# Editing a minibinder against a DUF1569 protein

We start with a 78-residue minibinder, set against a DUF1569 domain-containing protein from Terriglobia.

The target sequence, possibly a single domain: MKTLDAAGTKELIERLQLVRADTPAGWGKMNAHQIVCHLNDSYALAMGLQSASEDITFLNRTLVRWIALRAPLTWPKGVPTRPEMDQLAGGTPPAEFVRDVAALAAAIQRFGKQPRDFEFSRHPIFGDLTEWKWLRWGYLHADHHFRQFGV

The starting binder: SIDKELAKLVIKAASKYLPPDIKKSFLSYLKKNPDIFKQLLSKVKKAKDDDDDAGTPLGVLRVIWVFFIKYFGLSFFQ

Here is the predicted structure of the unmutated complex.
């Protein structure tokens, strides 16, 4: 199972370099620049630098979470995100593409690197995650959106 | 009956993929919420009718997963 270990981090940063501001989306309403900002917001939340409204239920932290992180299933397309992470709503808006890409690359490296200079926060849907679950989520979430843009 | 056969598919998928504690909690939830269980079975039937592979344990697991994502309106991928 791929995670944000050294190999997964390198893979995602290499894939990120293939994203252009005009890369078309395979699905969804966000453009490529907005997805870069969305992913950066998601890592910032995971590192405790931002917050989002929570909807942690028993089924979300059990059934839904276990399938998301461990079942051999690709994540479904077009599932809405929390408004605080949604670039069509309250998420961090695009500024400069090159700078925003560099910020995301730095966030991916910081999230995966040991020792860490942050403490993991609480996932707004899945609740408290172990280190492995955070690194698994961090890989899968970026992979999902990179696939959304063909990279 | 068709509902009994569909329920067997749900139980089989849960048994194959879910850890025992998550399986127990999931099946208990369906028992306590028979209307939700009926709605889930309707989705399994529709998926099976549309795609032969949707009747496999993994295909049914996907239907279960998507059903609970949509039913609860979850922001799944943050």
């Amino acid at each position: 199972m791929k995670t944000l270990d050294a190999a997964g981090t390198k893979e995602l940063i290499e894939r990120l370099q293939l994203v252009r501001a005009d890369t078309p989306a395979g699905w969804g309403k966000m453009n490529a620049h907005q997805i870069v900002c969305h992913l950066n917001d998601s890592y910032a939340l995971a590192m405790g630098l931002q917050s989002a409204s929570e909807d942690i239920t028993f089924l979300n932290r059990t059934l839904v979470r276990w399938i998301a992180l461990r079942a051999p299933l690709t994540w479904p397309k077009g599932v809405p995100t929390r408004p605080e992470m949604d670039q069509l709503a309250g998420g961090t808006p695009p500024a400069e593409f090159v700078r925003d890409v560099a910020a995301l690359a730095a966030a991916i490296q910081r999230f995966g690197k040991q020792p860490r200079d942050f403490e993991f926060s609480r996932h707004p849907i899945f609740g408290d995650l172990t280190e492995w679950k955070w690194l698994r989520w961090g890989y899968l979430h970026a992979d999902h959106h990179f696939r959304q843009f063909g990279v | 009956s068709i509902d009994k056969e569909l329920a067997k598919l749900v139980i089989k998928a849960a048994s194959k993929y879910l850890p025992p504690d998550i399986k127990k909690s999931f099946l208990s939830y369906l028992k306590k919420n028979p209307d939700i269980f009926k709605q889930l079975l309707s989705k399994v039937k529709k998926a099976k009718d549309d795609d032969d592979d949707a009747g496999t344990p993994l295909g049914v697991l996907r239907v279960i997963w998507v059903f609970f994502i949509k039913y609860f309106g979850l922001s799944f991928f943050q």

The binder lays its second and fourth helices on a largely hydrophobic stretch of the target, from Phe58 to Pro76. Its tail reaches toward target Thr81, Phe126 and His141. Every structure and binding outcome here is computed, not measured.

## 1. Ile22Phe and Ser25Ile

Both edits fall in the binder's second helix, where Ile22 rests on target Thr62, Leu63 and Trp66, and Ser25 on target Phe58. Probably, they leave the binder holding the target far less tightly.

Ile25 still meets target Phe58, but Phe22 loses target Leu63, and binder Trp65 and Ser75 lose hydrogen bonds. The extra bulk may unseat the helix, so we keep the starting design.

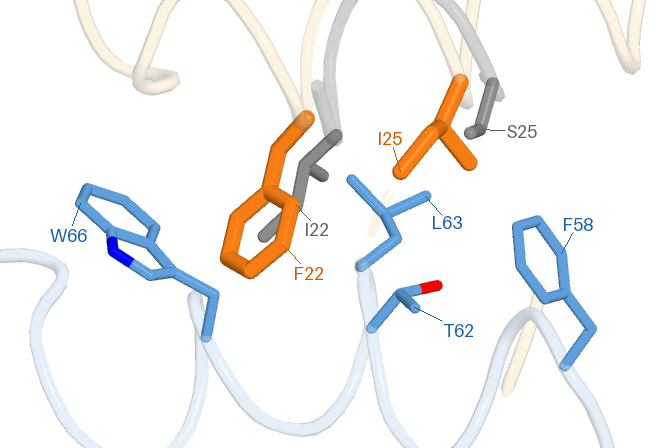
Ile22Phe and Ser25Ile beside target Phe58, Thr62, Leu63 and Trp66, with old side chains gray, new ones orange and target residues blue. The close-ups each come from a single predicted structure, whose polar contacts are dashed; some don't hold up in repeat predictions, and the text doesn't count them.

## 2. Leu18Ile and Phe77Tyr

Binder Leu18, in a loop, touches target Leu63 and Trp66. In the tail, Phe77 touches target Trp75, and its backbone hydrogen-bonds to target His141. This variant's predicted binding is on par with the best design so far.

Tyr77 gains hydrogen bonds to the target backbone at Pro76 and Thr81, while Ile18 lets go of target Trp66. Gains and losses may cancel, and neither edit stays.

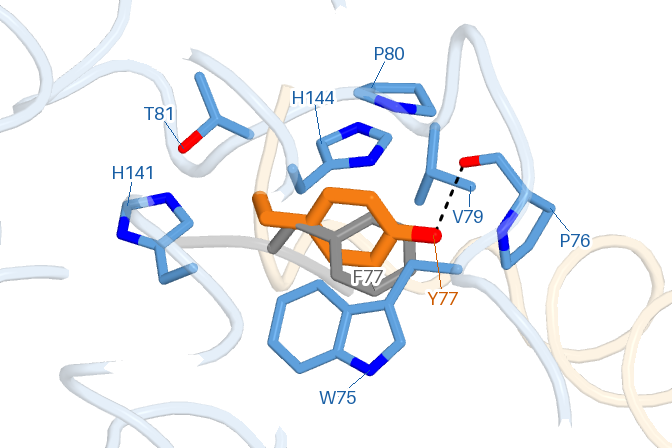
Phe77Tyr among target Trp75, Pro76, Thr81 and His141.

## 3. Leu18Tyr and Ser75Leu

Here Leu18 changes again, along with tail residue Ser75, which touches target Arg82 and hydrogen-bonds to the backbone of target Thr81. With these edits, modelled affinity falls sharply.

No reliable pose emerges, so contacts cannot tell us which edit is responsible.

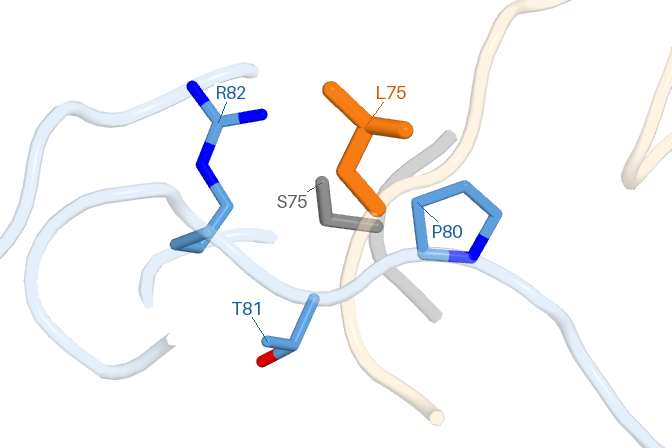
Ser75Leu beside target Pro80, Thr81 and Arg82.

## 4. Leu58Met and Phe77Leu

Binder Leu58, in the fourth helix, sits on target Pro72 and Leu73, and Phe77 lies against target Trp75. The pair probably leaves the binder less tightly bound.

Met58 keeps only target Leu73, while Leu77 touches target Trp75, Pro76 and Val79. Losing the proline contact, or the aromatic ring in the tail, could explain the decline.

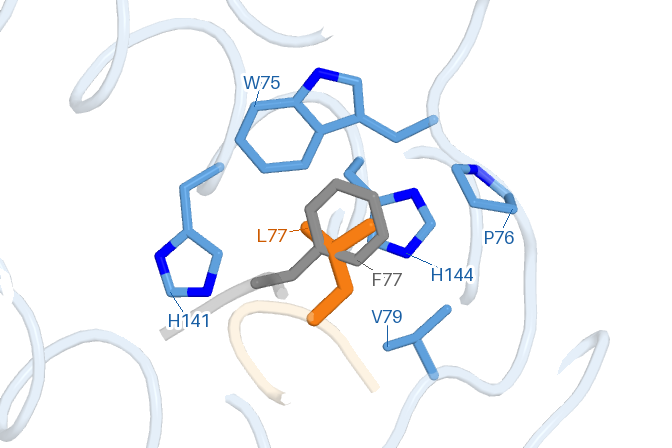
Phe77Leu near target Trp75, Pro76 and Val79.

## 5. Phe26Asn and Leu58Ala

Phe26, in the second helix, leans on target Leu63, and Leu58 covers target Pro72 and Leu73. Here, computed binding is weaker than that of the best design so far.

Asn26 keeps its contact and adds a hydrogen bond to target Thr62, but Ala58 only grazes target Leu73. The new bond apparently cannot repay the lost hydrophobic surface.

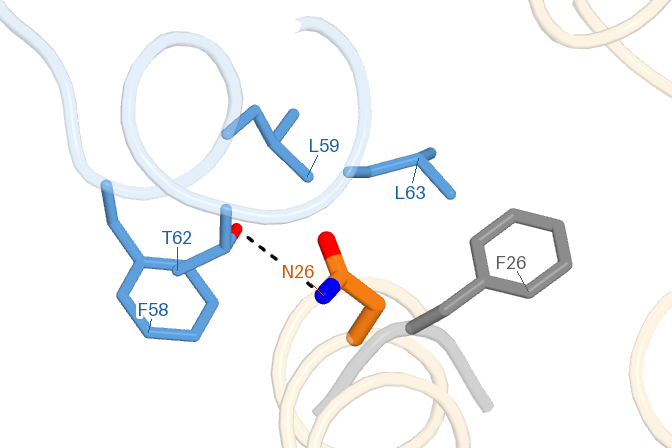
Phe26Asn beside target Thr62 and Leu63.

## 6. Ile22Trp and Phe68Tyr

Both old residues touch target Leu63, with Ile22 also meeting target Thr62 and Trp66, and Phe68, from the fourth helix, target Leu59. Once they are replaced, predicted affinity drops steeply.

The complex has no trustworthy pose. A large ring at binder position 22 is again suspect, though a hydroxyl at 68 could also be costly among leucines.

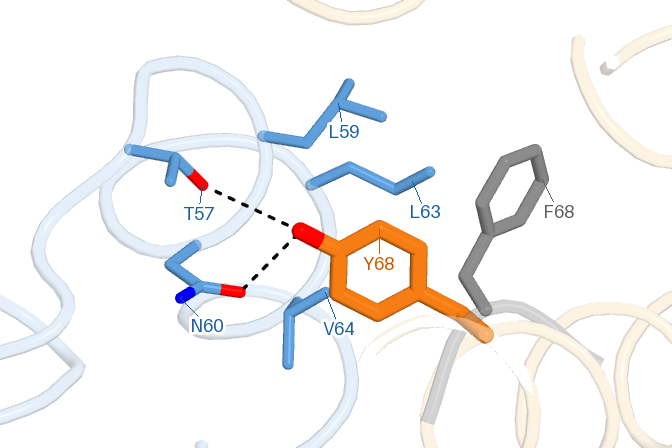
Phe68Tyr near target Leu59, Leu63 and Val64.

## 7. Leu61Trp and Ser75Tyr

Leu61, in the fourth helix, nestles against target Ile67 and Leu73, while Ser75 lies by target Thr81 and Arg82. These edits probably loosen the binder's grip a great deal.

Its placement becomes uncertain. Tryptophan may be too large for the leucine's space, but this variant cannot separate the two edits.

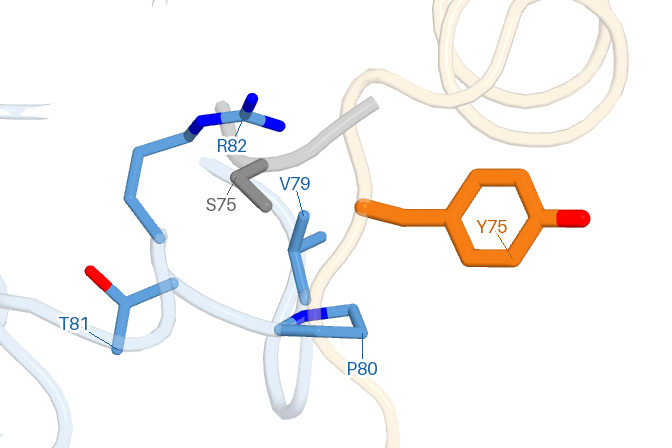
Ser75Tyr by target Pro80, Thr81 and Arg82, with the variant laid onto the earlier design's pose.

## 8. Leu58Asn and Leu61Tyr

These binder leucines together cover target Ile67, Pro72 and Leu73. The variant's modelled binding is much weaker than that of the best design so far.

Again we have no dependable pose. A polar amide and a bulky phenol plausibly make a poor cover for this greasy patch.

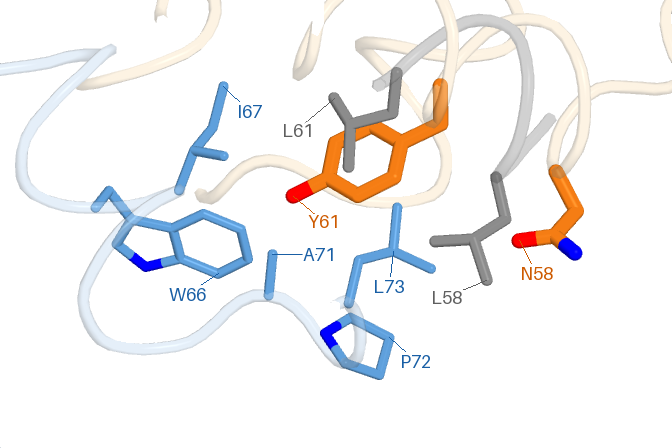
Leu58Asn and Leu61Tyr near target Ile67, Pro72 and Leu73.

## 9. Leu58Val and Phe68Leu

Two fourth-helix residues shrink: Leu58, on target Pro72 and Leu73, and Phe68, on target Leu59 and Leu63. Expected affinity falls.

Val58 no longer reaches target Pro72, and Leu68 trades target Leu59 for Val64. Smaller side chains may leave the patch underfilled, so the starting design remains our base.

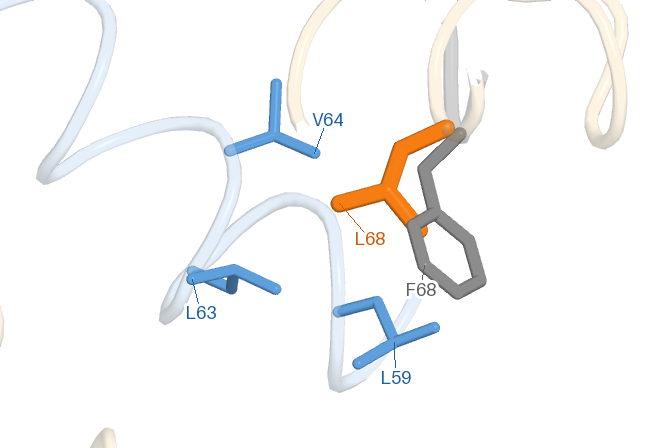
Phe68Leu beside target Leu59, Leu63 and Val64.

## 10. Phe26Glu and Gln78Leu

Phe26 touches target Leu63, and Gln78, the binder's last residue, touches target Arg82 and Pro124. Changing them probably leaves the binder far less tightly attached.

Leu78 shifts, its backbone hydrogen-bonding to target His38, Thr81 and His141. Glu26 stays against target Leu63, and a charge on that nonpolar surface is a likely cost.

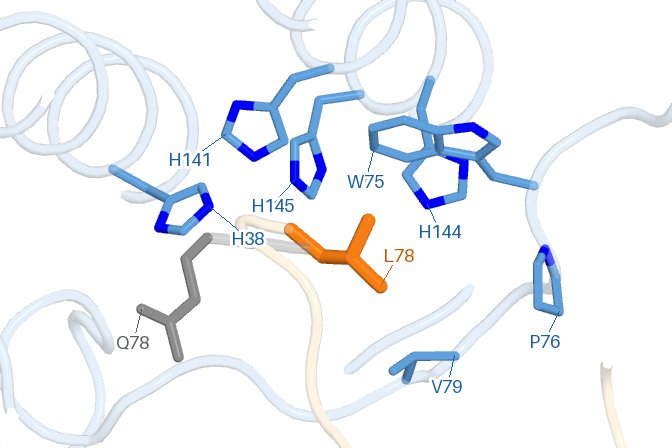
Gln78Leu near target His38, His141 and His144, with the old binder laid onto the new pose.

## 11. Ser25Gly and Ser75Tyr

Ser25 touches target Phe58, while Ser75 meets target Arg82 and hydrogen-bonds to the backbone of target Thr81. For this variant, predicted binding is stronger than that of the best design so far, and both edits are carried forward.

Gly25 only brushes target Phe58. Tyr75 gives up the hydrogen bond but spreads across target Pro80, Thr81 and Arg82. That broader packing may help, though neither edit is tested alone. Since tyrosine is tolerated here, Leu61Trp looks the likelier problem in variant 7.

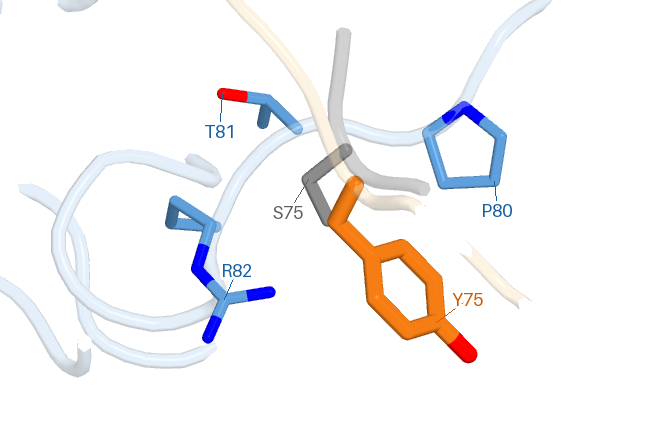
Ser75Tyr against target Pro80, Thr81 and Arg82.

## 12. Leu18Tyr and Phe26Met

On this new base, Leu18 touches target Leu63 and Trp66, and Phe26 shares that leucine. With both edited, computed affinity falls a long way.

Met26 keeps its contact and Tyr18 adds target Ile67, but binder Leu61 loses that same isoleucine, and binder Leu58 loses target Pro72. The tyrosine may crowd the fourth helix, which would also fit variant 3.

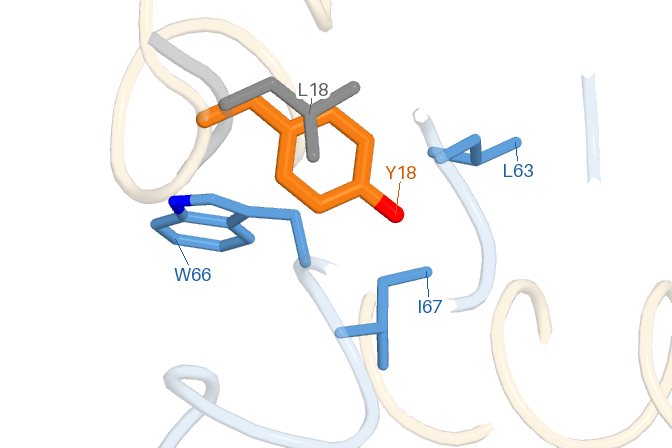
Leu18Tyr beside target Leu63, Trp66 and Ile67.

## 13. Phe72Asn and Gln78Asn

Phe72, in the fourth helix, touches target Leu59. Gln78 now lies by target Val79 and His144, hydrogen-bonding to target His38, Pro76, Thr81 and His144. Probably, these edits leave the binder gripping more tightly, so we keep both.

Asn72 just skims target Asp55. Asn78 stays by target Val79 and His144, and its backbone bonds to target His145. Nearby, binder Phe76 gains a backbone hydrogen bond to target Thr81, and binder Phe77 leaves target Trp75 for Met85 and His123. A better-seated tail may be the reason, since the edited residues themselves lose contacts.

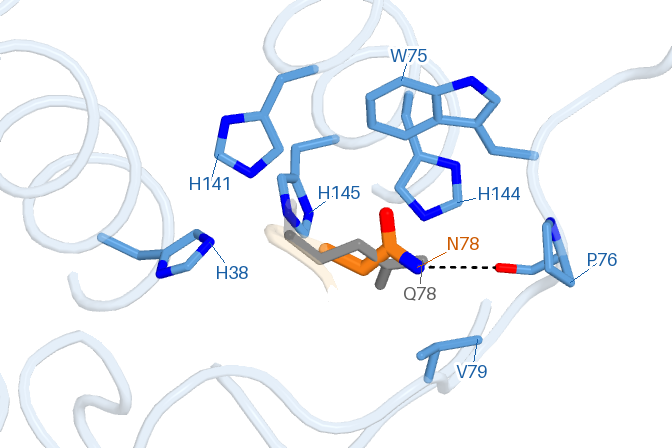
Gln78Asn near target Val79, His144 and His145.

## 14. Tyr17Phe and Trp65Ile

Tyr17, in the first helix, touches target Pro72. Trp65, in the fourth, hydrogen-bonds to the backbone of target Val64 and packs against target Val64, Ile67, Ala68 and Leu73 through Pro76. This variant's modelled binding is far weaker than that of the best design so far.

Phe17 keeps its contact, but Ile65 retains only target Ile67. Isoleucine has neither the indole's breadth nor its hydrogen-bond donor, making it the likelier cause.

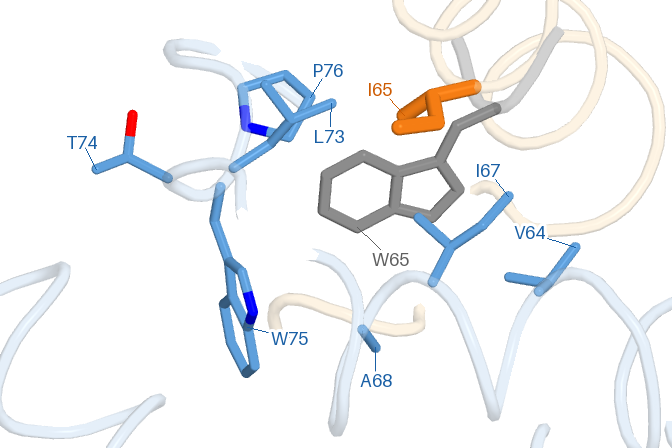
Trp65Ile among target Val64, Ile67, Leu73 and Trp75.

## 15. Ile22Val and Tyr29Trp

In the second helix, Ile22 meets target Thr62, Leu63 and Trp66, and Tyr29 meets target Leu59. After these edits, predicted affinity holds steady.

Val22 only grazes its partners, while Trp29 adds target Phe58. Neither change seems to matter much, and neither is kept.

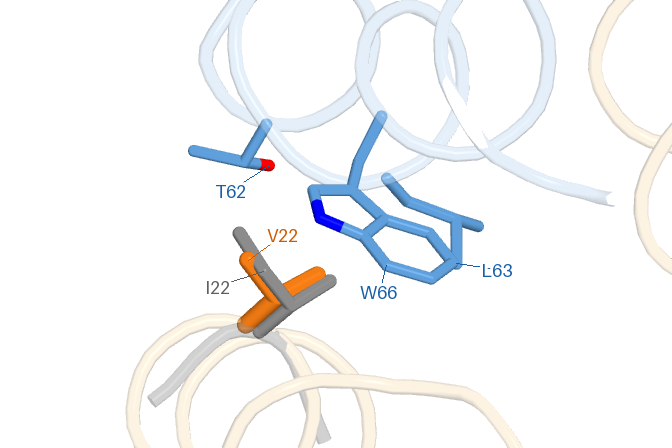
Ile22Val near target Thr62, Leu63 and Trp66.

## 16. Ile22Val and Leu74Ile

The same trimming of Ile22 comes with an edit to tail residue Leu74, which touches target Asn60, Val64 and Ile125. The binder probably holds on about as tightly as before.

Val22 keeps target Leu63 and Trp66, and Ile74 keeps target Asn60 and Ile125. These conservative swaps seem to preserve enough packing, but our base stays unchanged.

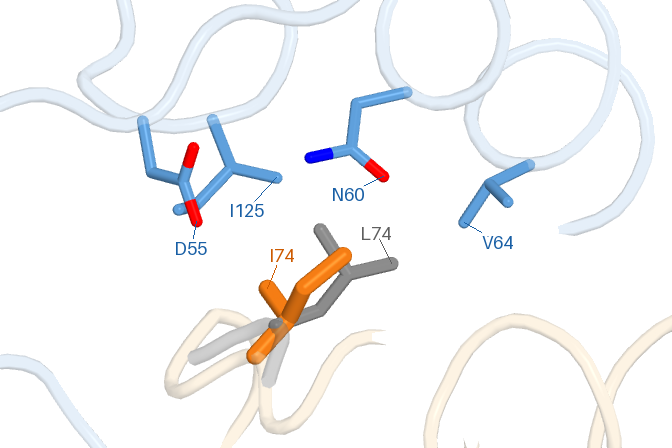
Leu74Ile beside target Asn60, Val64 and Ile125.

## 17. Tyr29Trp and Ser42Ala

Tyr29 rests on target Leu59, while Ser42, in the third helix, has no consistent contact with the target. Computed binding here is on par with the best design so far.

Trp29 again adds target Phe58, and Ala42 makes no lasting contact. Binder Trp65 loses its hydrogen bond, suggesting that its packing matters more than that bond. We keep neither edit.

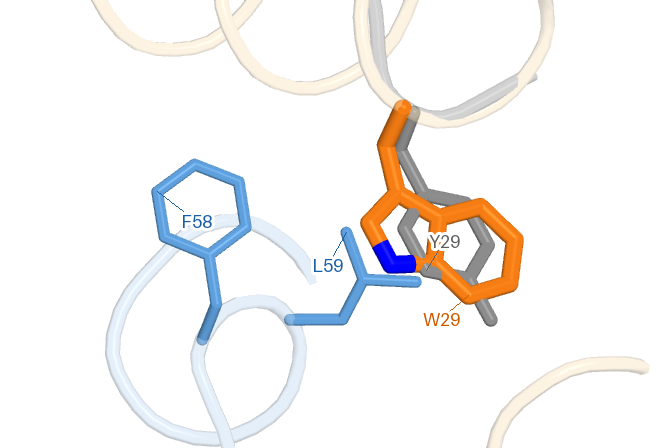
Tyr29Trp beside target Phe58 and Leu59.

## What this target wants

The best design overall is variant 13, carrying Ser25Gly, Phe72Asn, Ser75Tyr and Gln78Asn. It has a confidently modelled interface and is predicted to bind far better than the start.

Its sequence: SIDKELAKLVIKAASKYLPPDIKKGFLSYLKKNPDIFKQLLSKVKKAKDDDDDAGTPLGVLRVIWVFFIKYNGLYFFN

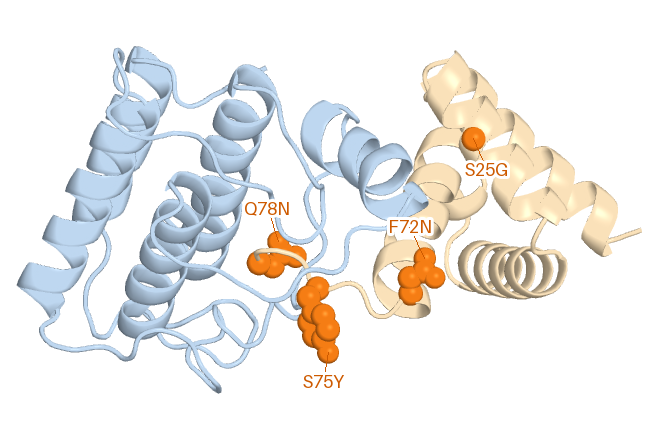
The final complex, with the target pale blue, the binder pale orange and side chains that differ from the start as orange spheres.

Because the edits come in pairs, preferences at single positions remain inferences. The predictions favor a hydrophobic core of binder Trp65, Leu58 and Leu61 around target Ile67 and Leu73. Around target Leu63, they favor modest aliphatic side chains at binder positions 18 and 22, and phenylalanine at 26 and 68.

In the binder's tail, they favor Tyr75 over target Pro80 to Arg82, phenylalanines at 76 and 77, and a short, polar Asn78 by target His144 and His145. These accompany glycine at binder position 25 and asparagine at 72, while position 29 accepts tyrosine or tryptophan.

The predictions argue against large rings at binder positions 18, 22 and 61, polar or charged residues at 26, and shrinking Leu58 or Trp65. Above all, they favor keeping the hydrophobic core closely fitted while adjusting its edges.